# Fitting a helical minibinder to the protease Prp

The binding site on the ribosomal processing cysteine protease Prp, from a Leptospiraceae bacterium, mixes oily helical surfaces with hydroxyl, amide and charged groups. A partner must bury the hydrocarbon while compensating polar groups for the water they lose.

Target sequence: MILIRVEANTAHRIVRMEAHGHALLADPGQDVVCAAVSTLVENLANSLEILLGKQPTTRRDTGLLTIQLEEADEQTDLLFASTLLGLRSIARQHPERVKIEQAYTE

Starting minibinder, 92 residues: MLDEVKDFFKDLLKDNPKALEVFEEQEKVAKKHLKKLKKANGGDDEEEKKIMKMALMGAGAAIYKVLALLNGEDVEKAKEAFLKAFDAALNS

In silico complex, binder last:
């Protein structure tokens, strides 16, 4: 199972996304759901940097992909929200494979 | 199937080199994953292609919506225009 967790700051801006799964990034070639999740999350990281000029901290370990953002705004929120729509579509089709949790400190 | 999504977003993003760069990297990664899956399965799997198409469409949509916001455009109008153009391109 892939667990996706999204965290917001006190201003209600999304500042962190974590994806946990046994085949995530290490070898998604045998698991199309892991490959699809990795595609969306990597696109988020690349878009934050290349399109929005942010400096996200990314961690790419076996079974773990995290994106941490120190400077969040309306533009980054839209990018996170759009990425989550894609992830939710995958989760709806494979609820046994993908679960999305939102952890807010608001 | 991925070629259709690739062509659509390459045309949609052609005027923004940074956005095209981001999308093309994701298209490249998606193709790499499908090659590995095809090898592991001993052939093509249409459901796997469909899932990867969904992921690539989601990536391109996220890029396009953010571009609309950066250009000072109405994001909801941009979303509607994207869906209309996408439907026309893939149903023609």
């Amino acid at each position: 199972m892939i667990l996706i967790r999204v965290e917001a700051n006190t201003a209600h801006r999304i500042v962190r996304m974590e994806a946990h799964g046994h085949a995530l990034l290490a070898d998604p070639g045998q698991d199309v759901v892991c490959a699809a999740v990795s595609t969306l999350v990597e696109n988020l990281a690349n878009s934050l940097e290349i399109l929005l000029g942010k400096q996200p901290t990314t961690r790419r370990d076996t079974g773990l992909l995290t994106i941490q953002l120190e400077e969040a705004d309306e533009q980054t929120d839209l990018l996170f929200a759009s990425t989550l729509l894609g992830l939710r579509s995958i989760a709806r089709q494979h609820p046994e494979r993908v679960k999305i949790e939102q952890a807010y400190t608001e | 199937m991925l070629d259709e999504v690739k062509d659509f977003f390459k045309d949609l993003l052609k005027d923004n080199p940074k956005a095209l760069e981001v999308f093309e990297e994701q298209e490249k990664v998606a193709k790499k994953h499908l090659k590995k899956l095809k090898k592991a399965n001993g052939g093509d799997d249409e459901e796997e292609k469909k899932i990867m198409k969904m992921a690539l469409m989601g990536a391109g949509a996220a890029i396009y919506k953010v571009l609309a916001l950066l250009n000072g455009e109405d994001v909801e109008k941009a979303k509607e225009a994207f869906l209309k153009a996408f439907d026309a391109a893939l149903n023609s």

Every structure and binding outcome here is computed rather than measured. Each variant is made from the current lead and compared with it, and its changes carry forward only if it takes the lead. Changes always refer to binder residues.

## The long faces of binder helices 2 and 3

All told, the E48K+M54A+L69F variant is predicted to bind far more weakly. In the starting binder, Glu48 meets target Val32, Met54 covers target Ser89, Ile90 and Gln93, and Leu69 lies against target Glu74, Gln75 and Leu78. The variant cannot be placed reliably, and the effects of charge reversal, lost surface and added bulk are inseparable.

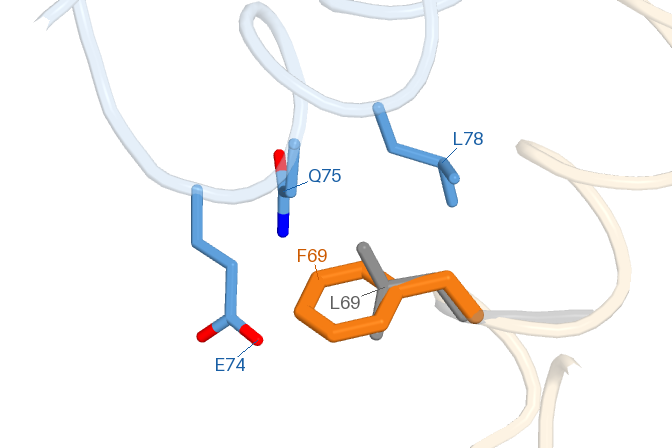
L69F beside target Glu74, Gln75 and Leu78, with the old side chain gray, the new one orange and target residues blue. Dashes in these pictures mark polar contacts in a single prediction; the text goes by what most predictions agree on, which may be fewer bonds.

The H33R+I51T+V66L variant is modelled to bind better and becomes the current lead. Arg33 keeps histidine's contacts, adding a hydrogen bond to target Thr39 and a salt bridge to target Glu42. Thr51 hydrogen-bonds to target His94, and Leu66 reaches target Leu51 and Gln75. Any of these may contribute.

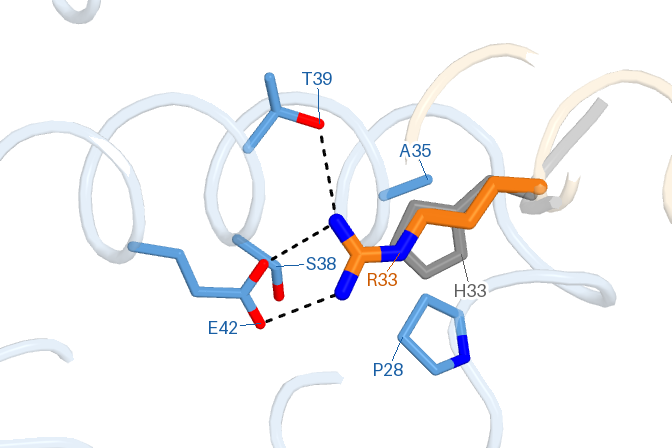
H33R among target Pro28, Ala35, Ser38, Thr39 and Glu42.

With K18R+K50R+M52K+L70Y, the binder is expected to bind much less tightly. No dependable complex emerges. One suspect is Lys52, which puts a charge where methionine covers the target's nonpolar Val32, Ala35 and Ala36.

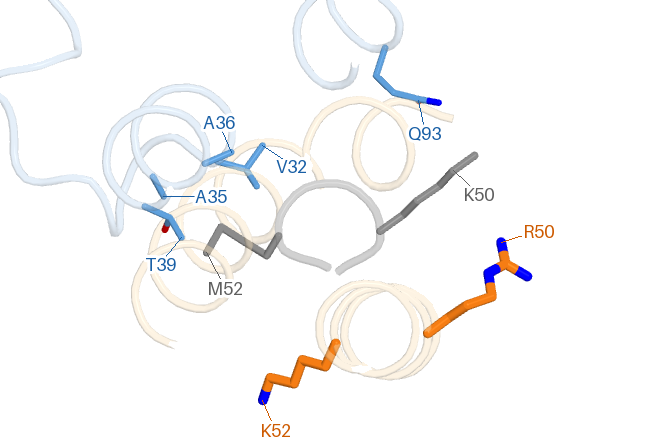
M52K and K50R, overlaid on the lead's pose, near target Val32, Ala35, Ala36 and Gln93.

For L37T+M52L+K65M, the prediction is a large decrease in binding. Thr37 hydrogen-bonds to the backbone of target Gly29 but gives up leucine's packing from there to Val32. Met65 cannot reproduce lysine's hydrogen bond to target Ser82. Leu52 keeps methionine's partners, making the other changes likelier causes.

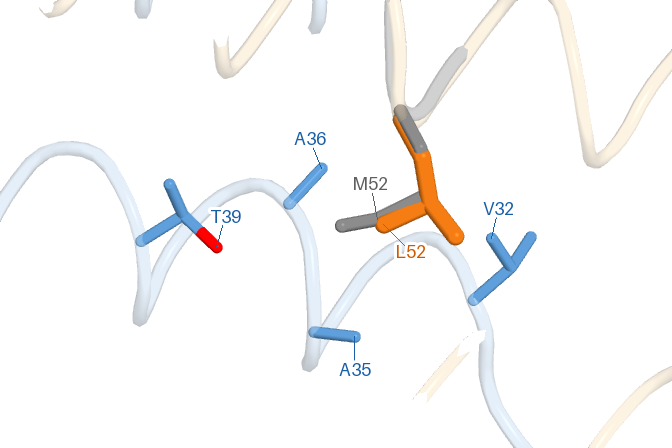
M52L against target Val32, Ala35, Ala36 and Thr39.

## The centre, around target Thr39 and Asn43

Overall, A30D+K50E+A55L+I63V is computed to bind far more weakly, and its placement is uncertain. The lead's Ala55 sits against target Ala36 and Thr39, and its Ala30 grazes that threonine, so bulk or charge may fit poorly here.

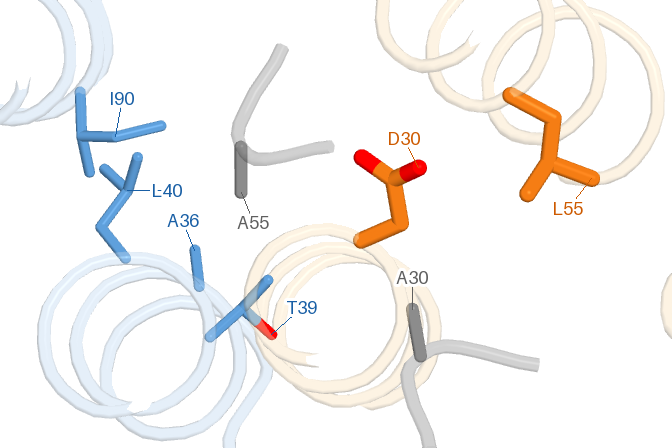
A55L and A30D, overlaid on the lead's pose, near target Ala36, Thr39, Leu40 and Ile90.

The I63Y variant is predicted to bind much worse. Binder Ile63 rests on target Leu51. Tyrosine is probably too large for that space, although there is no trustworthy structure to confirm it.

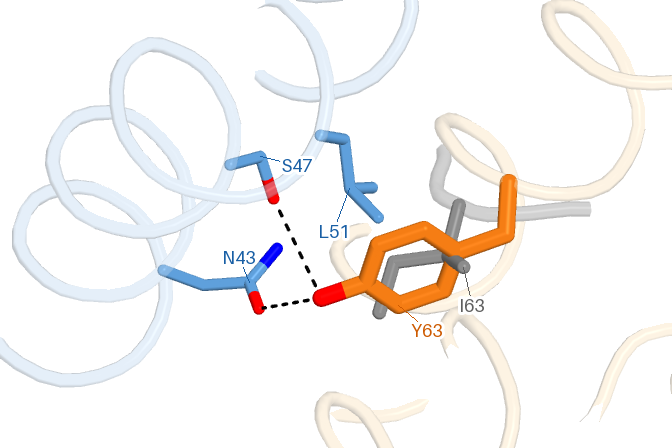
I63Y near target Asn43, Ser47 and Leu51.

With L37M+K50L+A59L, binding is expected to be much looser, with no settled arrangement. In the lead, Ala59 lies close enough to target Asn43 to hydrogen-bond through its backbone, and leucine could force the helices apart. Met37 could also disturb the fit at target Gly29.

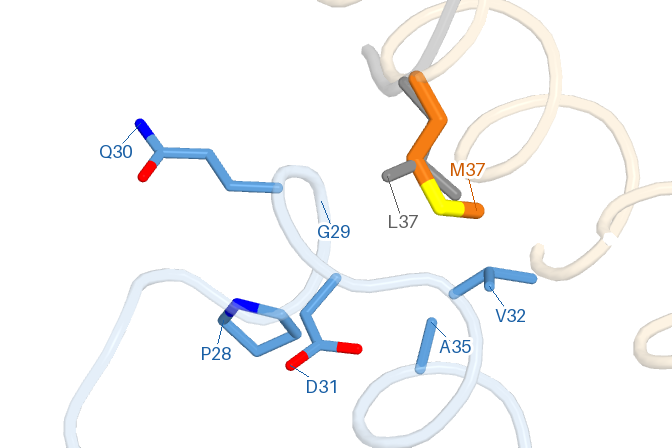
L37M beside target Pro28 through Val32 and Ala35.

## The target's leucine patch

Computed binding falls steeply for L37E+L66F+L69M. Glu37 loses leucine's hold on the target loop around Gly29, while Phe66 still meets the target's leucines and Met69 shifts toward target Ser82. Hydrogen bonds to target Thr39 and Ser82 also vanish, suggesting a widespread disturbance.

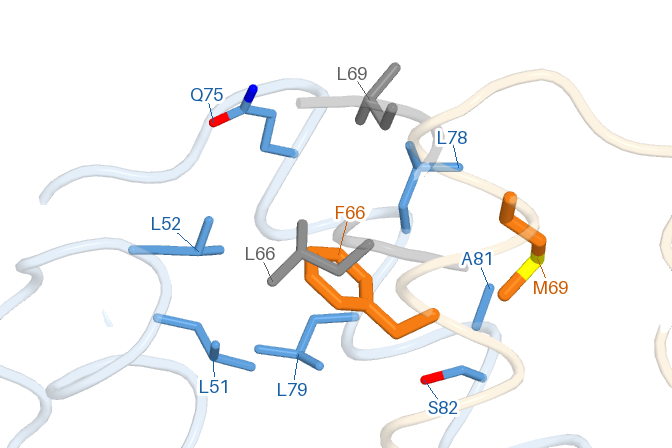
L66F and L69M among target Leu51, Leu52, Leu78, Leu79 and Ser82.

Taken together, V29P+K65R+L66G is predicted to weaken binding greatly. Arg65 preserves the bond to target Ser82, but Gly66 surrenders nearly all packing with target Leu51, Leu52, Gln75 and Leu79. Proline and glycine may also destabilize the binder's helices.

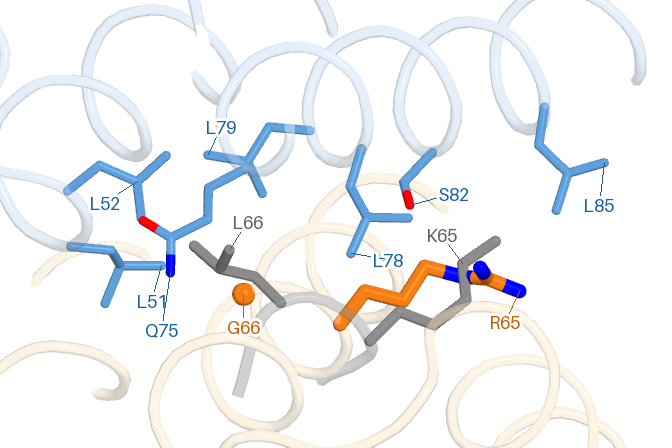
L66G and K65R near target Leu51, Leu52, Leu79 and Ser82.

## The polar middle and the flank near target Gln93

The F23L variant is modelled to bind better and becomes the current lead. Phe23 has no persistent target contact, and Leu23 only brushes target Asn43. The benefit may be indirect, since binder Gln26 gains hydrogen bonds to the target's Asn46 and Thr39 backbone.

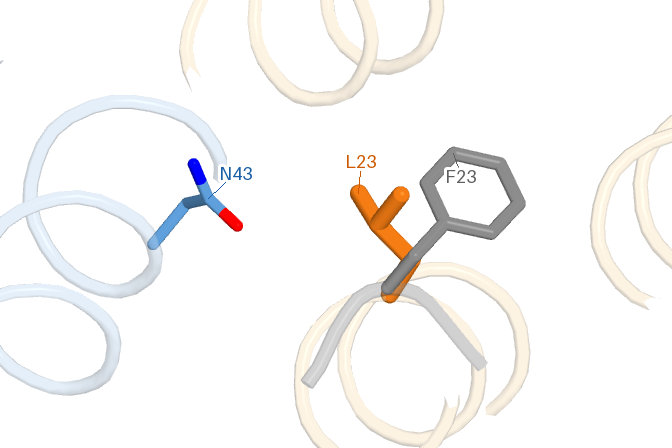
F23L near target Asn43.

With M54L, the binder is expected to bind far less tightly. Methionine lies against target Ser89 and Gln93, whereas the shorter, branched leucine only skims target Ile90 and Gln93. Binder Leu66 also loses target Leu78. In this setting, leucine appears to pack poorly.

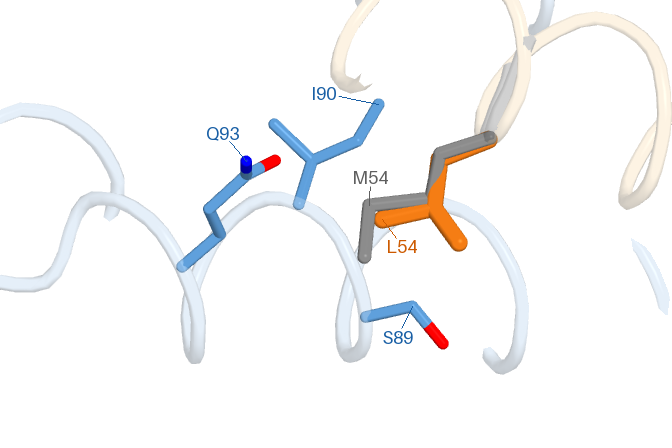
M54L beside target Ser89, Ile90 and Gln93.

For V22Y+L23F+R33K+L66K, predicted binding drops sharply, and no reliable complex forms. Lys66 would bring charge into the target's leucine patch, and Tyr22 might crowd target Asn46 and Ile50. The variant also undoes F23L and removes the bonding arginine, so the cause stays open.

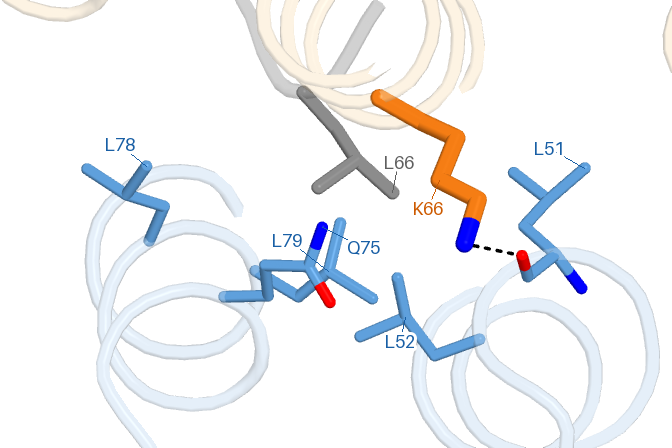
L66K among target Leu51, Leu52, Gln75, Leu78 and Leu79.

On balance, V29L is computed to bind no differently, and the lead stands. Leu29 makes a glancing contact with target Glu42 that valine lacks, while binder Gln26 loses its bonds to target Thr39 and Asn46. Those bonds therefore seem dispensable.

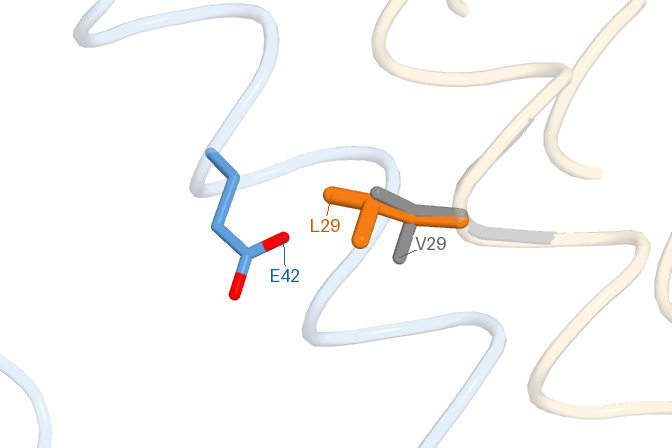
V29L near target Glu42.

The Q26T+M54L+K65A+F82Y variant is predicted to bind better and becomes the current lead. Thr26 trades glutamine's hydrogen bonds for one to target Asn43. Where Phe82 makes no lasting contact, Tyr82 meets target Ser82 and Leu85 and bonds to the backbone of target Gly86. Ala65 forfeits the bond to target Ser82. Leu54, unfavorable alone, now packs against target Ile90 and Gln93, so its companions may either accommodate or outweigh it.

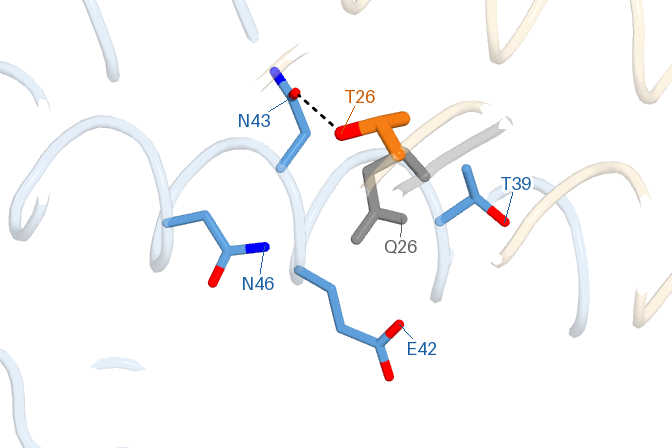
Q26T among target Thr39, Glu42, Asn43 and Asn46.

## Around the edges of the site

With E24K+R33K+E48N+T51V, the binder is expected to bind about as tightly, and the lead is retained. Lys33 loses arginine's bonds to target Thr39 and Glu42 but also escapes the like charge of target Arg60. Val51 cannot bond to target His94, but binder Glu47 now does. These trades may cancel.

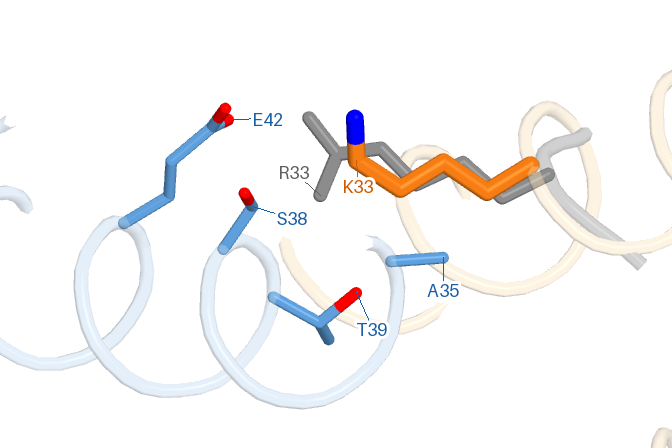
R33K near target Ala35, Ser38, Thr39 and Glu42.

For Y82H, predicted binding is essentially unchanged, so tyrosine stays. Histidine still covers target Ser82 and Leu85, bonding to that serine instead of target Gly86. Either polar ring seems to serve.

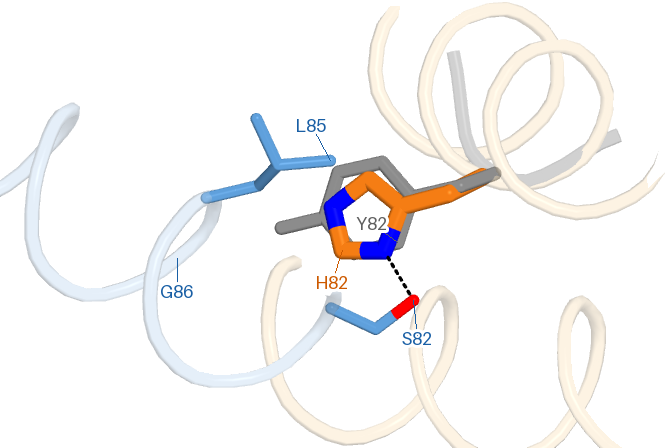
Y82H beside target Ser82, Leu85 and Gly86.

All told, A19K+E21D+A30G is modelled to bind far more weakly, with no credible placement. Lys19 would bring charge near target Leu51, Asp21 shortens a side chain resting on target Ile50, and Gly30 may loosen its helix. The lead's modest contacts here do not readily explain so large a loss.

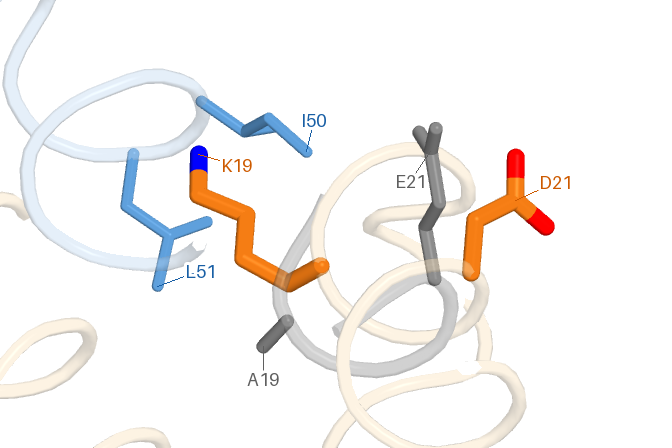
E21D and A19K near target Ile50 and Leu51.

The R33Q+E48D+A78P+Y82F variant is predicted to bind much worse. Gln33 lacks the salt bridge, though Lys33 loses it too without an overall penalty. Binder helix 4 is a likelier cause: Pro78 leaves target Leu78, and Phe82 loses tyrosine's packing and hydrogen bond.

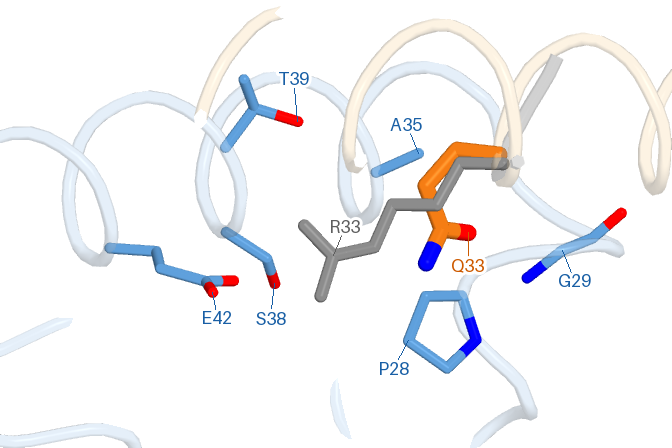
R33Q near target Gly29, Ala35, Thr39 and Glu42.

With M52F+A59V+L69V, the binder is expected to bind far less tightly. Phe52 loses target Val32 and Ala36, Val59 loses the backbone bond to target Asn43, and Val69 retains only target Leu78. Binder Arg33 also parts from target Thr39 and Glu42, consistent with added bulk shifting the helices.

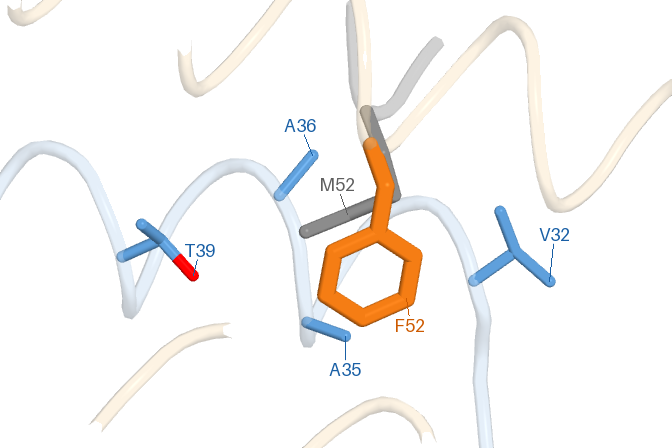
M52F beside target Val32, Ala35, Ala36 and Thr39.

## The whole interface

The best design carries F23L+Q26T+H33R+I51T+M54L+K65A+V66L+F82Y and is predicted to bind far better than the starting binder, with a confidently modelled interface.

Final sequence: MLDEVKDFFKDLLKDNPKALEVLEETEKVAKKRLKKLKKANGGDDEEEKKTMKLALMGAGAAIYALLALLNGEDVEKAKEAYLKAFDAALNS

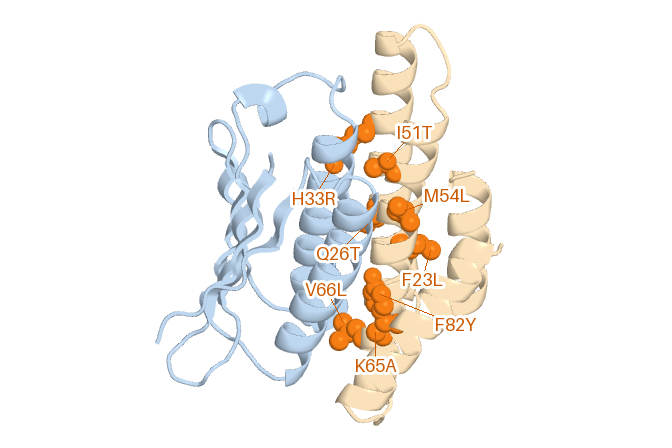
The final complex, with the target pale blue, the binder pale orange and side chains that differ from the start as orange spheres.

The predictions favor aliphatic side chains at both ends of the site. Binder Leu37 and Met52 enclose target Val32, while binder Leu66 and Leu69 cover the leucine patch. Between them, the binder's small Ala55 and Ala59 appear to allow a close approach to target Thr39 and Asn43, and leucine is preferred to phenylalanine at binder position 23.

Polar groups are favored where they find partners: binder Thr26 with target Asn43, and tyrosine or histidine at binder position 82 near target Ser82. Binder Arg33 and Thr51 also find partners, but can be replaced in at least one combination. Whether Leu54 suits the binder appears to depend on accompanying changes.

The predictions disfavor tyrosine at binder position 63. With less certainty, because the changes come in groups, they also argue against charge at binder positions 37, 52 and 66, bulk at 55 and 59, and proline or glycine within the contacting helices.